Biochemist: The target is an ImmA/IrrE family metallo-endopeptidase from Bacteroidota.

Target sequence: MIIPIPSNKERLTITLNIEAYHPFQLGMRVYDPDHPNTYYFRRKSTFIEGKLKRELKIPLPVSPQLLELELYNKDTGDDYDFKIQNFEIEKMPSGKVWATDEQHRFLEFAIQFAQKAGYVPTGFYDSPNHEFLFQYLPSITDAFGKELITPARTHRKMPRVQISQRMFKSYSIPIRVAILAHEGCHWFLNTRSQKTADLCGIKQYLDYGFPTIEAVYAVTKVFGQHPEVVGESQIQRTKDVIAFIDKYKADA

Starting minibinder: MKTEKEIRKEAIKKAEEVIKVADDNPSASEEFRDMLEEILEALKGGKPLNVKFVLELLKILFDFLQ

Predicted starting complex, target first:
């Protein structure tokens, strides 16, 4: 089932009520039909006996002119297992971000790049007033040519972020924004601290209206591909991010 | 004192529990779910890793998703 969304570059929240006819696993994707491998939102929802009705919320703090919402059975690819009971589109409040004007301009540049990263070539991407530079590379390597496990890194002395195309193509837009917000905070706070950059970046990311789980995934994603790097410091980093998110939600 | 094999069995069980909680959480992203499946497969495949720390990570994620 494909539902066209006249998003008109607006900030939106979609609310839908779904009833399953029987237990199944629902897939949900939101994408620009001109670039269908670029996801604004991706979710899975499991319907079980005794719990066949569910309300789903889709935050879209950034959008192109038109989006498509796809709903499907994850096993069959069809839409025979459910119906939509209600469907609402509401404007999202302004994404007021507690940051300096320079940080705001970086976040806007990062959001615009995150939307197109899946289909633009490698190279240099300059911000509108030449304040920030993204170096989009096939991959990020060390001095010996070994690919780094990080999807992005900030230059220590200039406002340049290196970004791995290979990794960014696999991420949804919220994940890309969470990563880039973190990198911006390394620059603005002149910090090498991952904790400081995490909390700074996640706050801006959440203030803008992006969903919480992608911010957690941005910190934990390496553990899927490289579970051998899980150690005491990575656990503490994950705890700190989760604690911050829980506090952010409680204060909201 | 638990052996590496005992901790690995516990981590596999916890990973399966986290996946089930994520399946019931409509906010869980597909990427986050795929990451959990990759961790589970690495544990089942006997990949050399810090199973004690992986178990602790899975407990943290379990609590977060509830």
């Amino acid at each position: 089932m494909i539902i066209p969304i006249p998003s008109n570059k607006e900030r939106l929240t979609i609310t839908l009520n779904i009833e399953a006819y029987h237990p199944f696993q629902l897939g949900m994707r939101v994408y620009d039909p001109d670039h269908p491998n670029t996801y604004y939102f991706r979710r899975k929802s499991t319907f079980i006996e005794g719990k066949l009705k569910r309300e789903l919320k889709i935050p879209l703090p950034v959008s192109p002119q038109l989006l498509e919402l796809e709903l499907y059975n994850k096993d069959t690819g069809d839409d025979y297992d459910f119906k939509i009971q209600n469907f609402e589109i509401e404007k999202m409040p302004s994404g007021k971000v507690w940051a300096t004007d320079e940080q705001h301009r970086f976040l806007e540049f990062a959001i615009q790049f995150a939307q197109k990263a899946g289909y633009v070539p490698t190279g240099f991407y300059d911000s509108p007033n030449h304040e920030f530079l993204f170096q989009y590379l096939p991959s990020i390597t060390d001095a010996f040519g070994k690919e780094l496990i990080t999807p992005a890194r900030t230059h220590r002395k200039m406002p340049r972020v290196q970004i791995s195309q290979r990794m960014f193509k696999s991420y949804s837009i919220p994940i890309r924004v969470a990563i880039l917000a973190h990198e911006g905070c390394h620059w603005f706070l002149n910090t090498r601290s991952q904790k400081t950059a995490d909390l700074c970046g996640i706050k801006q990311y959440l203030d803008y209206g992006f969903p919480t789980i992608e911010a957690v995934y941005a910190v934990t994603k390496v553990f899927g591909q490289h579970p051998e790097v899980v150690g005491e410091s990575q656990i503490q980093r994950t705890k700190d991010v989760i604690a911050f998110i829980d506090k952010y939600k409680a204060d909201a | 004192m638990k052996t590496e094999k005992e901790i690995r069995k516990e981590a596999i069980k916890k990973a399966e529990e986290v996946i089930k909680v994520a399946d019931d959480n409509p906010s869980a992203s597909e990427e986050f779910r795929d990451m959990l499946e990759e961790i589970l497969e690495a544990l089942k495949g006997g990949k050399p890793l810090n199973v004690k720390f992986v178990l602790e990570l899975l407990k943290i994620l379990f609590d977060f998703l509830q």

Structural biologist: Every structure and binding outcome here is predicted, not measured.

Biochemist: What does E31→G/E38→N do in the binder?

Structural biologist: Predicted affinity hardly moves. Glycine gives up E31's salt bridge to target R42, hydrogen bonds to S172 and packing against I175, while N38 adds a hydrogen bond to the target's G224 backbone. Either E31's contacts are dispensable or the gains offset them. The starting design stays the baseline.

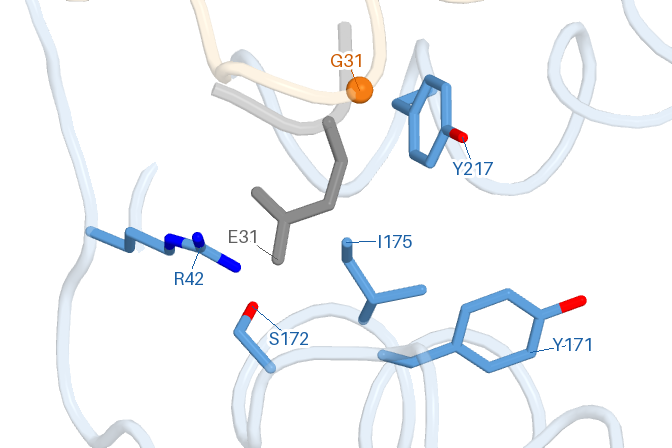
E31→G beside target R42, S172, I175 and Y217, with the old side chain gray, the new one orange and target residues blue. Here and below, any dashes link polar atoms that lie close in one sampled model; the text counts only contacts that most of the models share.

Biochemist: And R33→Y/L65→Q?

Structural biologist: That mutant ranks lower. Tyrosine removes a like-charge pairing with target K44 and still rests against it, but binder F32 loses target V216. Position 65 only grazes target I213 either way, so neither substitution is clearly responsible.

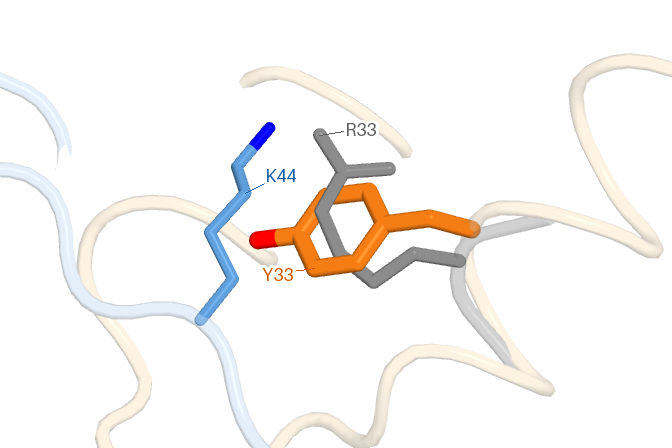
R33→Y next to target K44.

Biochemist: What about E31→L/L49→P?

Structural biologist: It ranks level with the baseline and isn't kept. L31 trades glutamate's polar bonds for packing against target E214 and Y217. P49 lets go of target P227, but the binder's neighboring P48 takes over that contact, perhaps compensating.

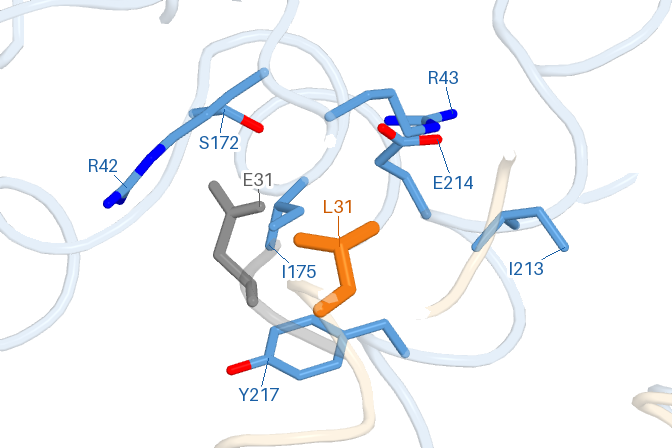
E31→L among target R42, S172, E214 and Y217.

Biochemist: How does S29→P/E31→Q/F53→A/F64→Y fare?

Structural biologist: Predicted affinity falls. P29 and Y64 both pick up target I213, but Q31 lacks the salt bridge to target R42, and alanine cannot reach target E232 and I235 as F53 did. Losing that ring may matter, though it isn't tested alone.

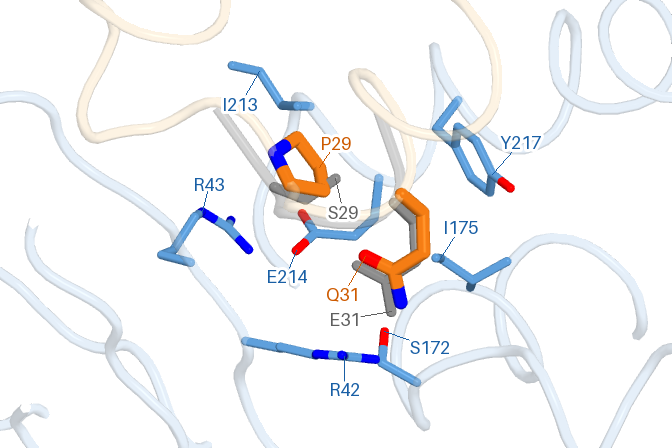
E31→Q and S29→P with target R42, R43, I213 and Y217.

Biochemist: What happens with F32→W/L65→D?

Structural biologist: The mutant is predicted to bind more weakly. Tryptophan meets the same target residues as phenylalanine, I213, V216 and Y217, while D65 loses leucine's faint contact with I213. The bigger ring may fit less well, or a charge may be unwelcome beside this hydrophobic patch.

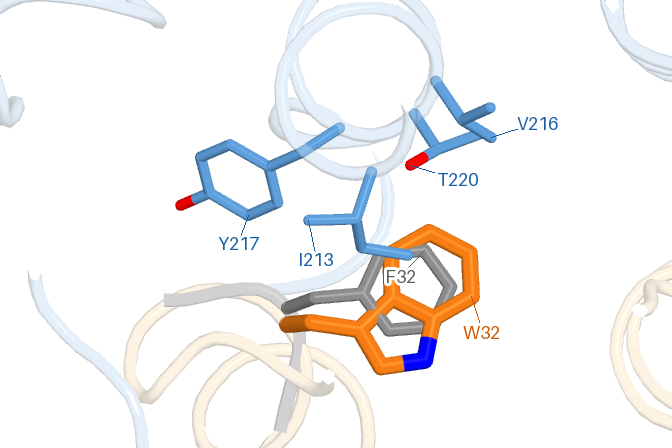
F32→W against target I213, V216, Y217 and T220.

Biochemist: And S29→G/F32→Y?

Structural biologist: It is less likely to bind, by the model. Y32 gains hydrogen bonds to target T220 and the Y217 backbone, but G29 largely leaves target R43, and binder E31 loses its bond to the target's S172 backbone. Glycine may loosen the loop, or the new bonds may not repay burying a hydroxyl.

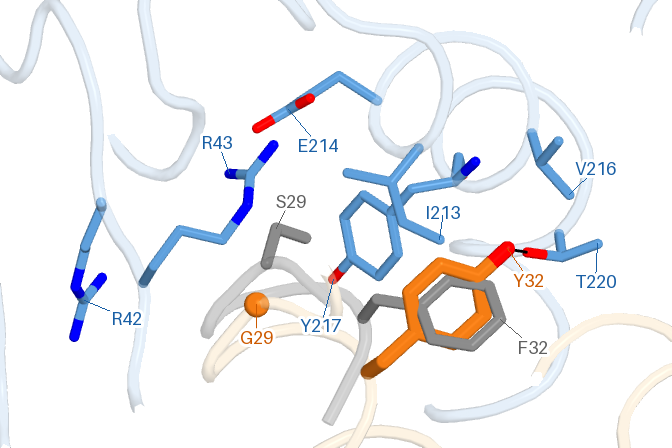
F32→Y and S29→G with target R43, Y217 and T220.

Biochemist: What of P26→K/E31→H/F32→L/F53→R?

Structural biologist: Predicted affinity falls sharply. K26 gives up proline's contact with target L56, H31 loses the bridge to target R42, and L32 keeps target I213 but not V216 or Y217. R53 gains a salt bridge to target E232, apparently too little to cover those losses.

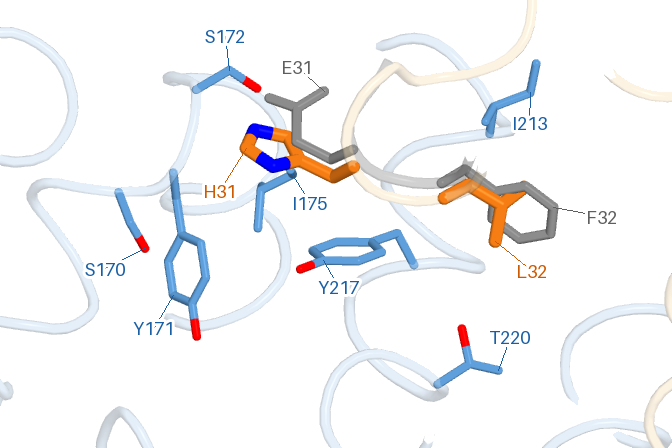
E31→H and F32→L near target Y171, I175, I213 and Y217.

Biochemist: How about D23→Y/R33→D/E38→K/E56→W?

Structural biologist: This one ranks lower. D33 turns the like-charge pairing with target K44 into a salt bridge, Y23 leans on that same lysine, and K38 stays against target G224. However, W56 forfeits the bridge to target K239, and binder D24 and P26 lose target R54 and L56, which may outweigh the gains.

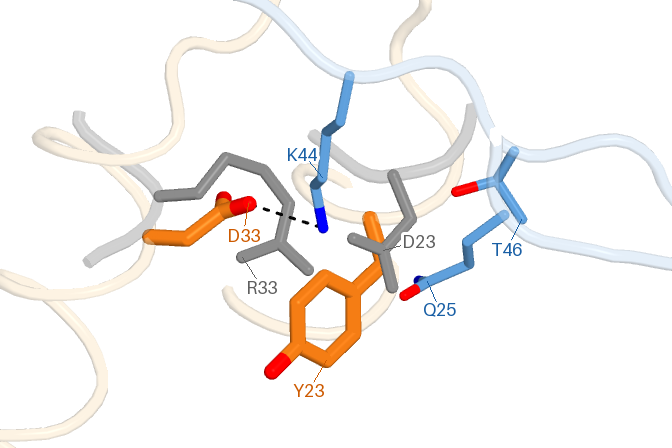
D23→Y and R33→D beside target Q25, K44 and T46.

Biochemist: And E31→R/E38→A?

Structural biologist: Predicted affinity is lower. R31 bonds to the target's S170 backbone in place of R42 and S172, while A38 still touches target G224. Since mutants with G31 or L31 can hold level, a positive charge near target R42 seems a likelier cause than the missing bridge, though A38 may contribute.

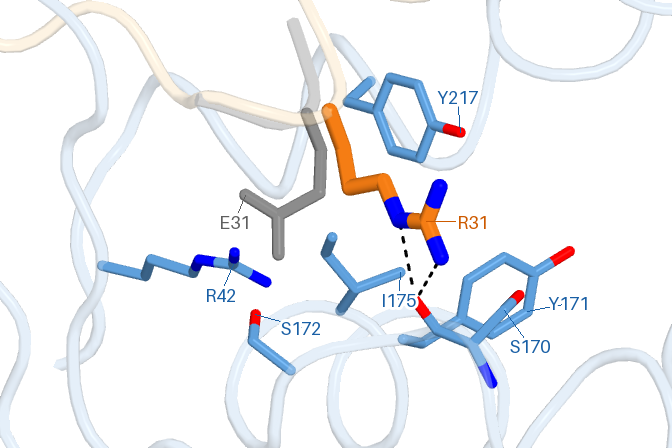
E31→R among target R42, S170, S172 and Y217.

Biochemist: What does E30→L/E31→Q/A42→G/E56→A give?

Structural biologist: It is predicted to bind far more weakly. The glutamates' salt bridges to target K74, R42 and K239 all go, although L30 lies along the target's R42–K44 strand. Binder position 42 had little contact to lose, but glycine there could destabilize the second helix, compounding the loss of charge pairing.

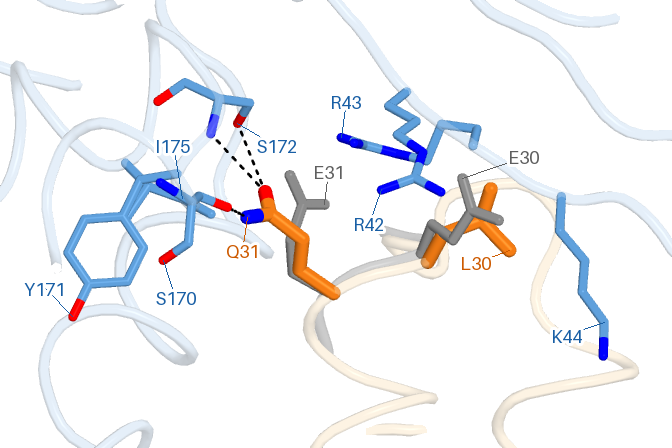
E31→Q and E30→L with target R42, R43, K44 and S172.

Biochemist: And E30→W/E31→L/M35→D/L65→W?

Structural biologist: That mutant ranks much lower. W30 and L31 replace salt bridges with packing, and W65 settles against target I213. D35 hydrogen-bonds to target Y217 but loses methionine's packing against Y217 and T220. Putting a carboxylate in that largely nonpolar spot is plausibly costly.

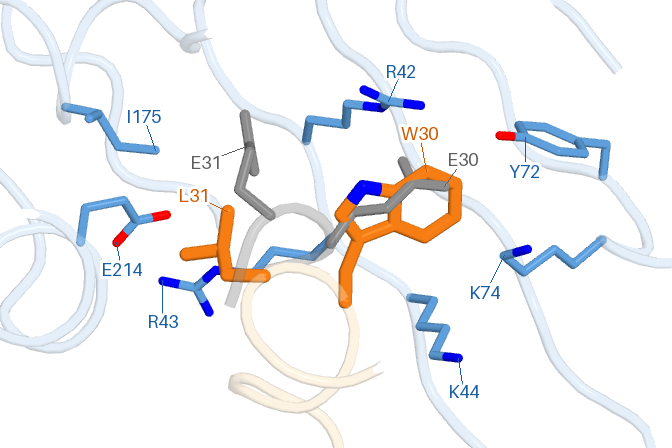
E31→L and E30→W near target R42, K44, K74 and E214.

Biochemist: What about I39→V/L57→M?

Structural biologist: Predicted affinity rises, and this becomes the baseline. The smaller V39 still touches target F223. M57 keeps target F223 and T238 while exchanging V230 for I235, and binder M35 and V54 now reach F223 too. Flexible methionine and a trimmed neighbor may let the helices settle around that ring, though the two effects can't be separated.

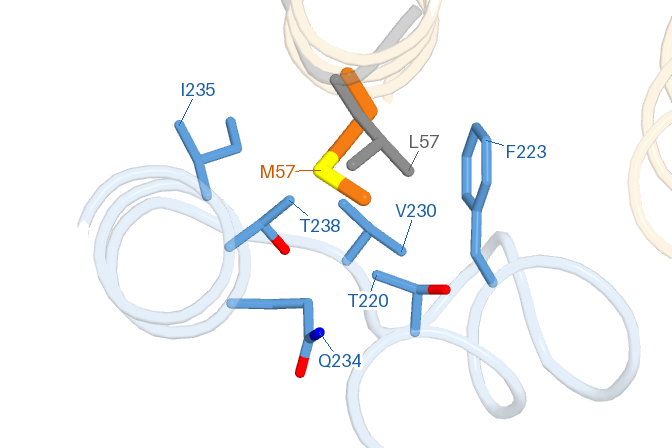
L57→M among target F223, V230, I235 and T238.

Biochemist: How does D23→E/D24→E/A28→V/F64→Y compare with that?

Structural biologist: It is predicted to bind more tightly, so these substitutions join the baseline. E23 keeps the backbone pairing with target T46 but drops a salt bridge to target K44, whose backbone now bonds to binder R33. The longer E24 reaches target I48. V28 remains marginal, and Y64 covers target V216 and I242 as phenylalanine did. A better fit along the target's strand is one possible reading.

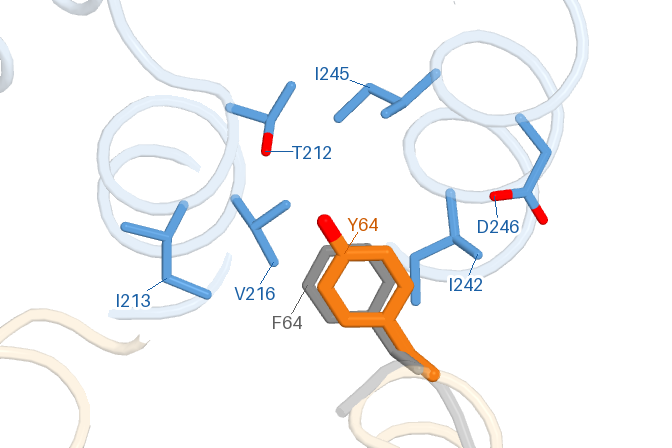
F64→Y beside target I213, V216, I242 and D246.

Biochemist: And S27→Q/V54→W?

Structural biologist: Predicted affinity is far lower. Q27 keeps the backbone bond to target R43 and adds a bond to target K57, while W54 extends from target F223 to P227 and V230. Yet binder V39 loses F223, and binder K47 and L49 lose target E228. The bulky indole may wedge that region apart.

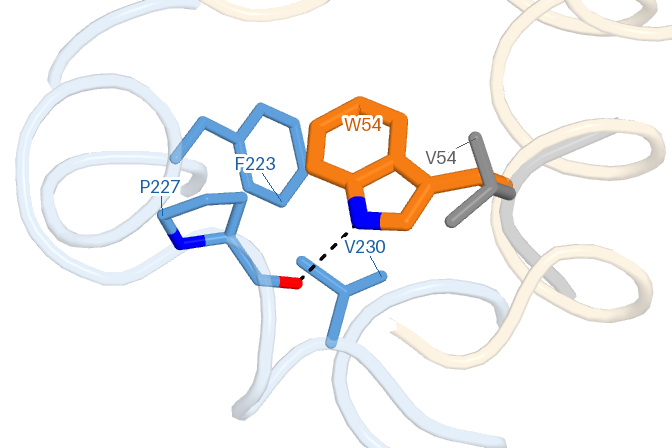
V54→W against target F223, P227 and V230.

Biochemist: What does F32→Y/L49→V/L58→M/L61→K do?

Structural biologist: By the model, it is much less likely to bind. It can't be placed reliably on the target, so its contacts are unknown. In the baseline, F32 sits on the target's I213 patch, L49 on P227 and E228, and L58 and L61 on F223. Lysine in that hydrophobic cluster is a suspect, but no more.

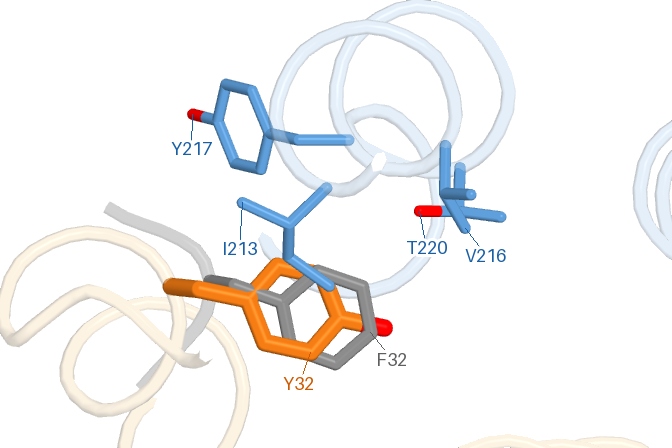
F32→Y, overlaid on the baseline's pose, with target I213, V216, Y217 and T220.

Biochemist: Which design ranks highest overall?

Structural biologist: The one carrying D23→E/D24→E/A28→V/I39→V/L57→M/F64→Y: MKTEKEIRKEAIKKAEEVIKVAEENPSVSEEFRDMLEEVLEALKGGKPLNVKFVLEMLKILFDYLQ

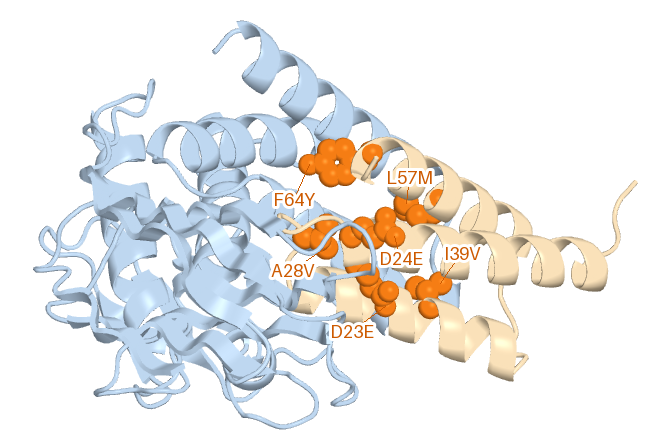
The final complex, with the target pale blue, the binder pale orange and side chains that differ from the start as orange spheres.

Biochemist: So what does this target want from a binder?

Structural biologist: The predictions favor a closely fitted hydrophobic face. Aliphatic side chains at binder positions 35, 39, 54, 57, 58 and 61 surround target F223. Aromatics flank them: F32 on target I213, V216 and Y217, F53 on V230 and I235, and Y64 on V216 and I242.

They also favor backbone hydrogen bonds from binder positions 23, 24 and 27 to the target's strands, and acidic residues at 30, 31 and 56 facing target K74, R42 and K239, although 31 can tolerate glycine or leucine.

They argue against charges at binder 35 or 61, bulk at 54, replacing F32, or stripping several glutamates at once. Each warning is an inference, because the substitutions come in groups. Across these mutants, an added hydrogen bond or salt bridge seems a poor trade for packing that already fits.